Tuning a minibinder against a bacterial nucleotidyltransferase family protein

The starting design is a 63-residue minibinder that lays a strand and a helix against its target, a bacterial nucleotidyltransferase family protein. All structures and binding effects described here are computed, and none is measured.

Target sequence: MNRDFVEMLCALSETGAEFIIVGAHALAAHGHPRATGDLDIWIRPGAENAGRVLRALRKFGAPLLDLTQSDLIRPGTVFQIGTAPSRIDILTTITGVSWEQAWPRRLTVQIEGLEVAVLGREDLVANKRATGRARDRADLILLSEQEE

Starting binder sequence: MKYGEDDKVMLLQPLGEHVFKISDVEKGMSITVTMSNVTFDELHEMFEIYTLAEIAAILKARQ

Predicted structure:
């Protein structure tokens, strides 16, 4: 795990923010380690959690400029920082999956001494089917290769 | 790394079913688009590849 990624996860954990790792790193946690890329972090909807996330972003040292707590409350927001290989996305929504559905089905993993939530396998498949990007269709093919 | 002029800082805000505001947060620039042929996830993917000006041009070409 990239040092910047671990630092971000640590900052979020320290503020008590509730979040779920999704995307490429979630795919890796489910047995596809060659899927590398952005760290995609889905945050729990709500004003209290948005405040905790904003404090974590400040602690991390992100260039926040015009980013507000209200932006982190609004459904469907993406806040993206950096460039590959250290790009981090903060998401308030993912397509095809609700927070209430995903949270009790989450995978809990250890990442460099941190206990973090990762999107459960069924919800990861549902998310990728719903998004339909070329990359997501490729990821679904990788997941299906393990069915047999 | 976390802090540099080369880093891109982008914000995507859905405002309605086919209405999106896309911001380059560091430069303080934004566009608002209304389109029925682009999805939230496609716009998110464009953030990996393009500048705000390039995204605006691509979306205009799609009409």

The binder's first strand and the loop before it pair with the target, backbone to backbone, joining binder K8, M10 and L12 to target G82, Q80 and V78. Binder V9 and L11 cover target F79, and binder V25 meets target L65. From the helix, F40, H44 and F47 rest on the target's G76 to Q80 stretch, while D41, E45 and E48 face more polar ground. Each step modifies the running best, initially this design.

Q: What do the binder replacements P14Q and E48K do?

A: The variant is predicted to bind better and becomes the running best. E48 sits near the like-charged target D38, whereas K48 forms a salt bridge with it. Q14 has the backbone NH that proline lacks and gains a backbone hydrogen bond with target G76. Either change could help, and this step does not separate them.

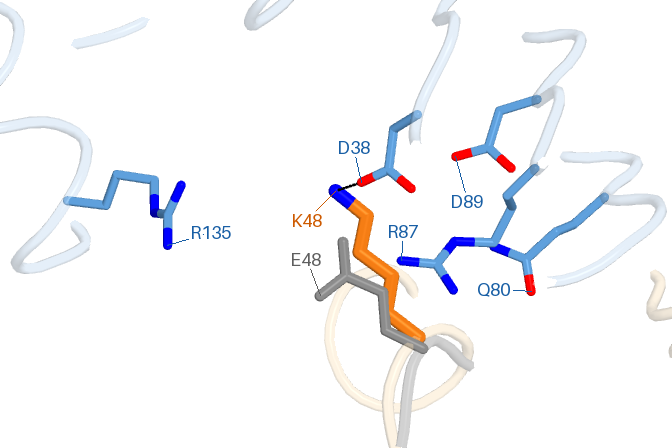
E48K, with the old side chain in gray, the new one in orange, and target D38, R87 and their neighbours in blue. Only one of the repeated predictions is pictured each time, with dashes for its possible hydrogen bonds; the description keeps to bonds found in a majority of the models.

Q: How does the design respond to L11F with H44R?

A: It ranks far worse, and both are dropped. L11 contacts target F79, and F11 also reaches L67, D71 and T77. R44 trades histidine's hydrogen bond with target D89 for salt bridges to D40 and D89. These added contacts do not explain the decline, though the larger side chains may fit poorly.

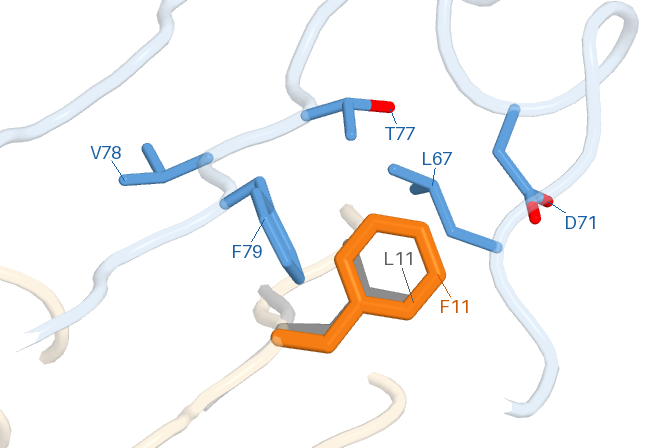
L11F beside target L67, D71, T77 and F79.

Q: What follows from F47D alone?

A: It is expected to reduce affinity sharply and is rejected. F47 lies against target Q80, but the variant cannot be placed reliably, so its contacts are unknown. A plausible cause is that aspartate removes nonpolar cover and brings negative charge near target D38, D40 and D89.

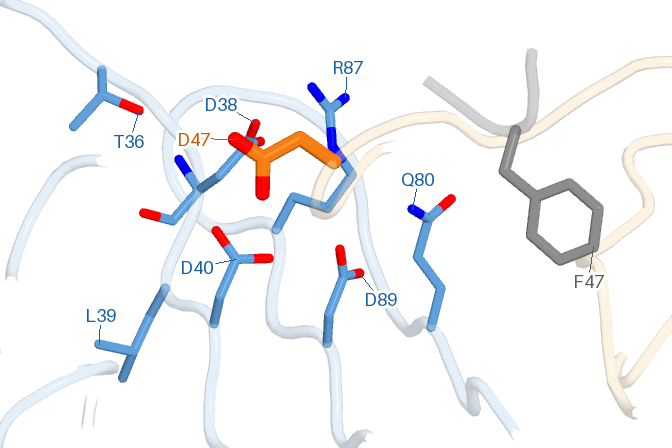
F47D laid onto the earlier design's pose, near target D38, D40, Q80 and D89.

Q: Where do Q14D and F40T leave the design?

A: It ranks about the same, so the running best stands. D14 still touches target G76 but loses the backbone hydrogen bond, and T40 keeps G76 while giving up target V78. Neither lost contact appears essential.

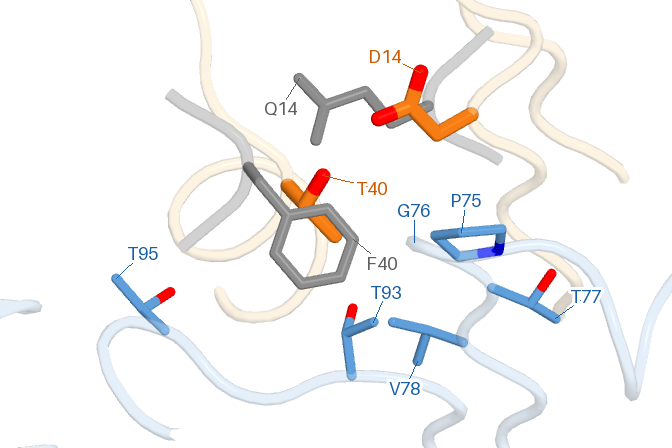
Q14D and F40T around target G76, T77 and V78.

Q: What is the effect of K2Q with L15Q?

A: This pair is predicted to bind worse and is set aside. Binder position 2 only grazes the target in either form. L15 leans on target R74 and makes a backbone hydrogen bond to it, while Q15 holds no lasting contact. Binder K48 also shifts its salt bridge from target D38 to D40, so the cost may have several sources.

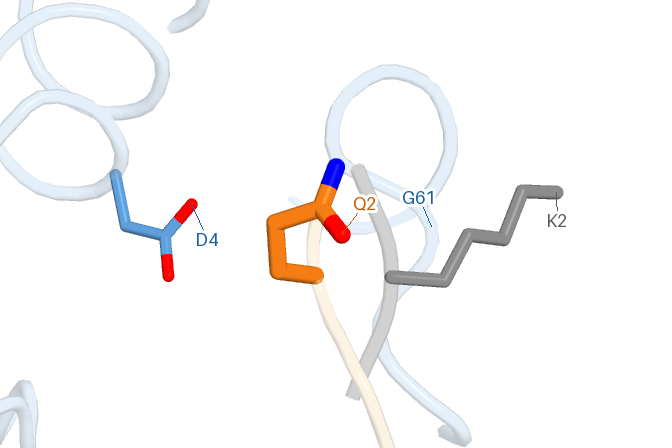
K2Q near target D4 and G61.

Q: How do K8T and M10V fare together?

A: They rank worse and are not kept. The backbone bonds to target G82 and Q80 survive, and T8 adds a hydrogen bond to G82 while losing lysine's contact with target T83. Binder Y3 also loses its hydrogen bond to target S86 and its contact with I88. Intact strand pairing alone seems insufficient to hold the ranking.

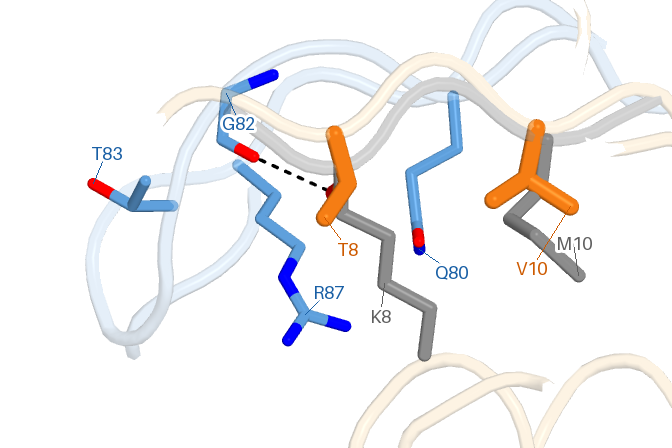
K8T and M10V alongside target Q80, G82 and T83.

Q: What happens with M1K and Q13F?

A: Together they are expected to reduce affinity, so neither stays. M1 only brushes target F60, whereas K1 gains a salt bridge to target D4 and backbone bonds to F60 and G61. F13 rests on target D71 and T77 but cannot make glutamine's hydrogen bond to D71. Covering that carboxylate with a nonpolar ring may outweigh the gains at the terminus.

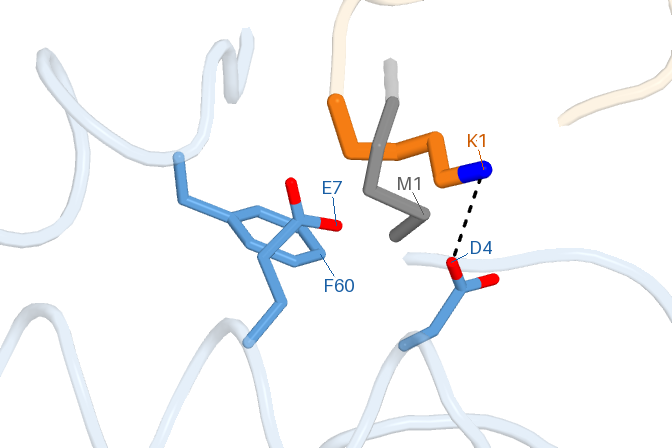
M1K with target D4, E7 and F60.

Q: What does F47M do by itself?

A: It is expected to enhance affinity and joins the running best. Methionine lies against target Q80, as phenylalanine does. Next to it, binder K48 gains a salt bridge to target D40 and a backbone hydrogen bond to R87. A flexible side chain that remains nonpolar, unlike aspartate, may let this part of the helix settle more closely.

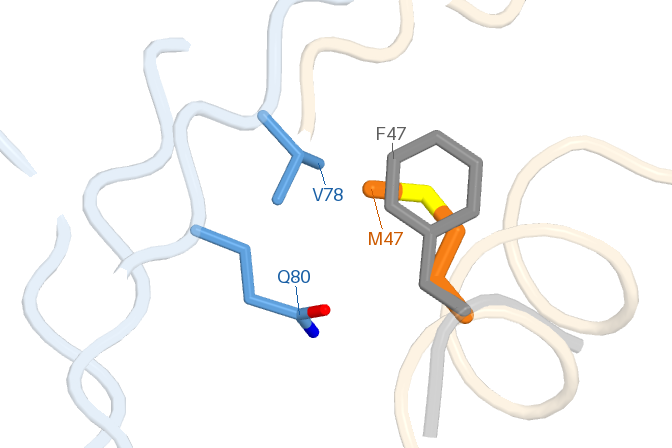
F47M next to target V78 and Q80.

Q: How does K8A combined with D41T compare?

A: The variant is predicted to bind much worse and is discarded. A8 retains the backbone bond to target G82 but loses T83. T41 still meets target T131 but lacks aspartate's hydrogen bonds with T95 and R133. Binder Y3 again loses its bond to target S86. The decline cannot be assigned to one replacement.

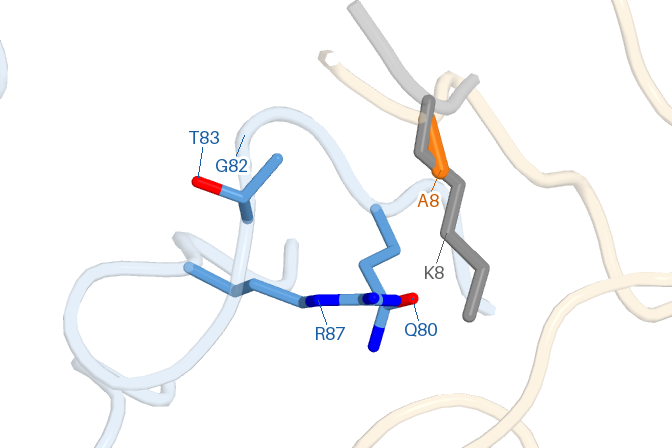
K8A near target Q80, G82 and T83.

Q: What comes of M1R alone?

A: Predicted binding is essentially unchanged, and M1 stays. Both side chains merely skim target G61, so the added charge apparently finds no steady partner.

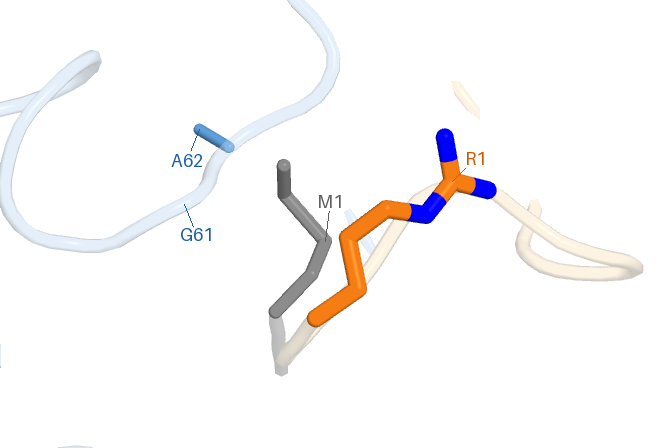
M1R beside target G61 and A62.

Q: What do V25L and E26R do in the binder's loop?

A: The design ranks better, and both are carried forward. The longer L25 keeps valine's contact with target L65 and extends to F79. E26 hardly reaches L65, while R26 lies along target P63 and L65, probably using the nonpolar stem of its side chain. Together they seem to cover this hydrophobic patch more fully.

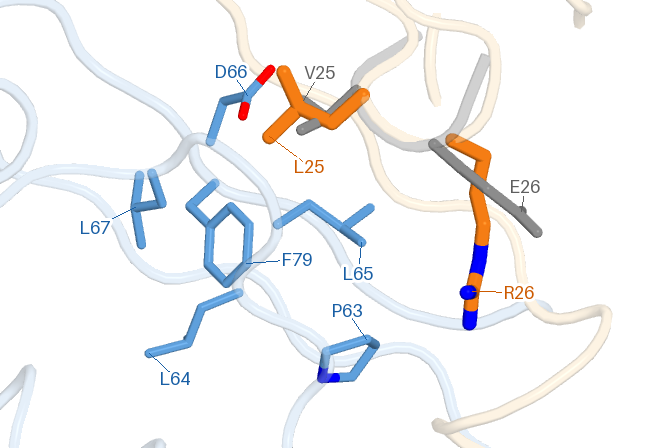
V25L and E26R with target P63, L65 and F79.

Q: What is the result of M10Q with D41H?

A: Affinity is expected to fall, so the running best holds. Q10 keeps the backbone bond to target Q80 and adds another hydrogen bond there. H41 stays on target T131 but loses the bond to T95, and binder R26 slips off target L65. The new polar contact apparently does not offset the other changes.

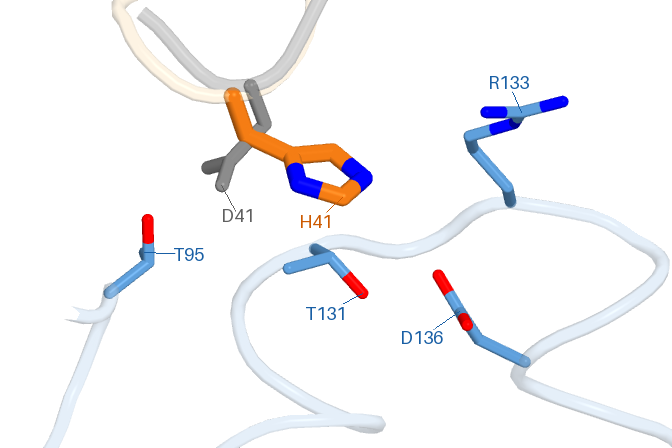
D41H among target T95, T131, R133 and D136.

Q: How do L11W and F40Q affect the design?

A: It ranks far worse, and neither is retained. W11 contacts target D71 and T77 in place of F79, and Q40 exchanges target V78 for a hydrogen bond to the G76 backbone. Binder Q13, L25 and R26 lose their links to target D71, F79 and L65, respectively. Since L11F also belongs to a steep decline, bulk at position 11 is a reasonable suspect, though it is never tested alone.

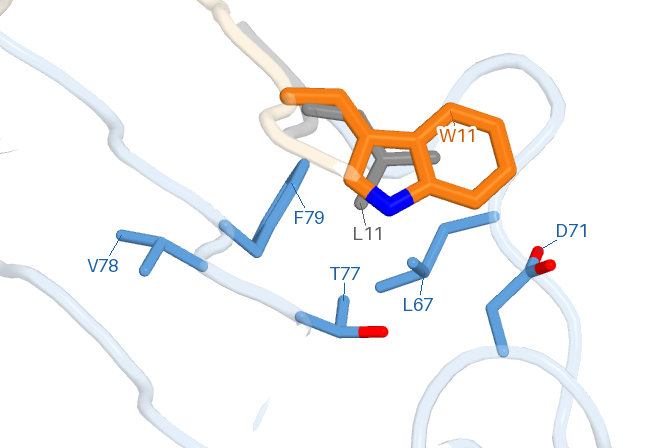
L11W with target D71, T77 and F79.

Q: What about M1R paired with M29K?

A: The ranking hardly moves, and the pair is left out. M1 has no persistent contact, and R1 only grazes target G61. Binder position 29 makes no stable contact as either residue, which fits the neutral result.

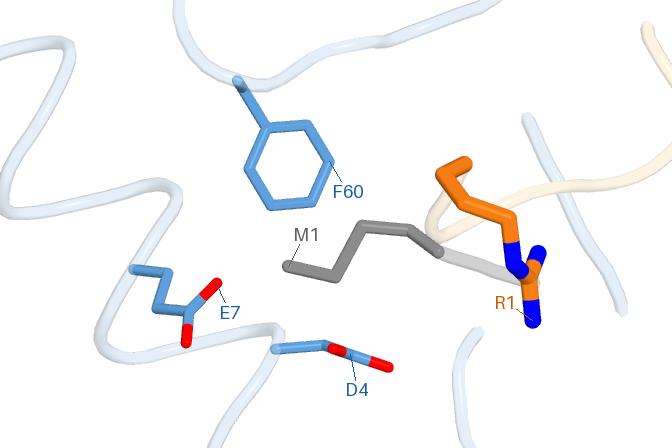
M1R near target D4, E7 and F60.

Q: How does R26L perform on its own?

A: It is predicted to bind far worse, so R26 remains. Arginine lies across target P63 and L65, while the leucine variant has no dependable placement to inspect. Nonpolar character alone seems inadequate here. Arginine's reach or charged tip may matter, but the contacts cannot settle that.

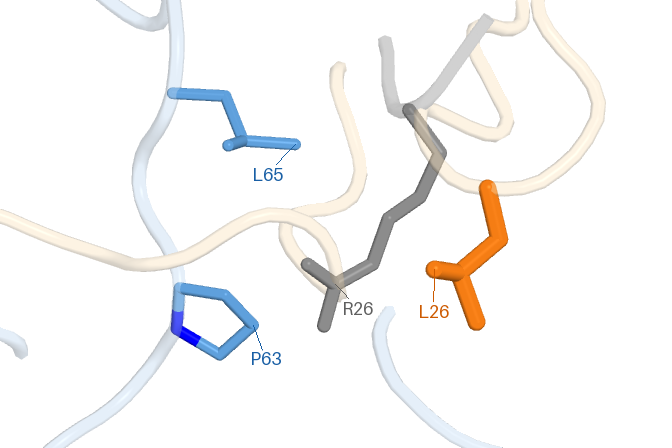
R26L superposed on the earlier design's pose, beside target P63 and L65.

Q: What do K2R and F40L bring?

A: Expected affinity stays about level, and neither is adopted. K2 scarcely meets target D4, whereas R2 forms salt bridges with D4 and E7 and touches F60. L40 keeps target G76 but loses V78, and binder L25 loses target F79. Gains and losses may cancel, or each may be small.

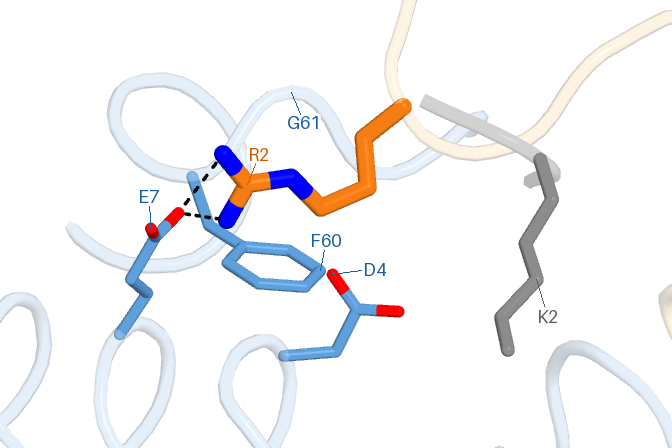
K2R, with the old binder laid onto the new pose, near target D4, E7 and F60.

Q: Where does L15E with D41S rank?

A: It ranks about even with the running best, which is kept. Binder position 15 has only a marginal contact with target R74 before and after. S41 holds target T131 but loses the hydrogen bond to T95. Losing that bond is therefore unlikely to explain, by itself, the declines in the steps containing D41T and D41H.

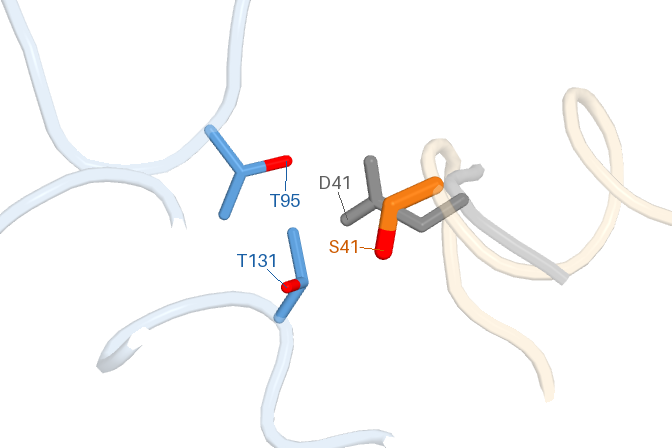
D41S with target T95 and T131.

Q: What is the outcome of M1S and D41N?

A: The variant is predicted to bind about equally well and is not taken up. S1 just brushes target D4, where M1 has no regular contact. N41 preserves aspartate's hydrogen bond to target T95 and its contact with T131, suggesting that negative charge is dispensable here.

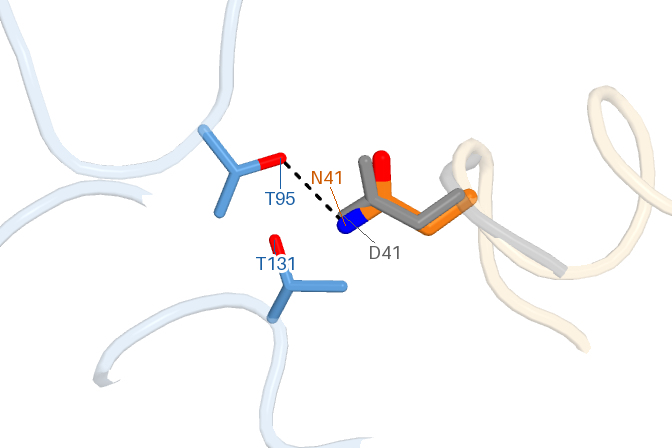
D41N with target T95 and T131.

The best design overall carries P14Q, V25L, E26R, F47M and E48K. It ranks far better than the start, and its interface is predicted with confidence.

Final binder sequence: MKYGEDDKVMLLQQLGEHVFKISDLRKGMSITVTMSNVTFDELHEMMKIYTLAEIAAILKARQ

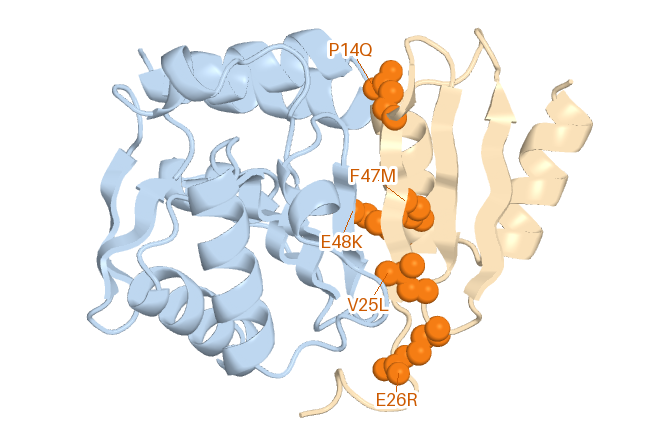
The whole final complex, with the target in pale blue, the binder in pale orange, and side chains that differ from the start as orange spheres.

The predictions favor a binder that pairs its backbone with target G76, V78, Q80 and G82, through binder positions 14, 12, 10 and 8. Beside this pairing, binder Y3, V9, L11, L25 and R26 cover the nonpolar surface around target F60, P63, L65, F79 and I81. The preferred combination has leucines at binder positions 11 and 25, arginine at 26, and a hydrogen-bonding glutamine at 13 for target D71. Binder K8 and M10 are worth keeping, since every pair that alters either ranks lower.

On the binder's helix, the predictions favor a flexible nonpolar methionine at 47 against target Q80, a positive lysine at 48 facing target D38 and D40, and the original histidine at 44 beside target D89. Binder position 40 tolerates threonine or leucine, and 41 tolerates serine or asparagine, at least in the pairs tried.

The clearest things to avoid are aspartate at binder position 47 and leucine at 26, each strongly disfavored alone. Aromatic residues at 11 or 13, glutamine at 15 or 40, threonine or histidine at 41, and arginine at 44 call for caution, although that evidence comes from paired replacements. Extra salt bridges from the binder's N-terminus bring no net predicted gain in the variants that make them.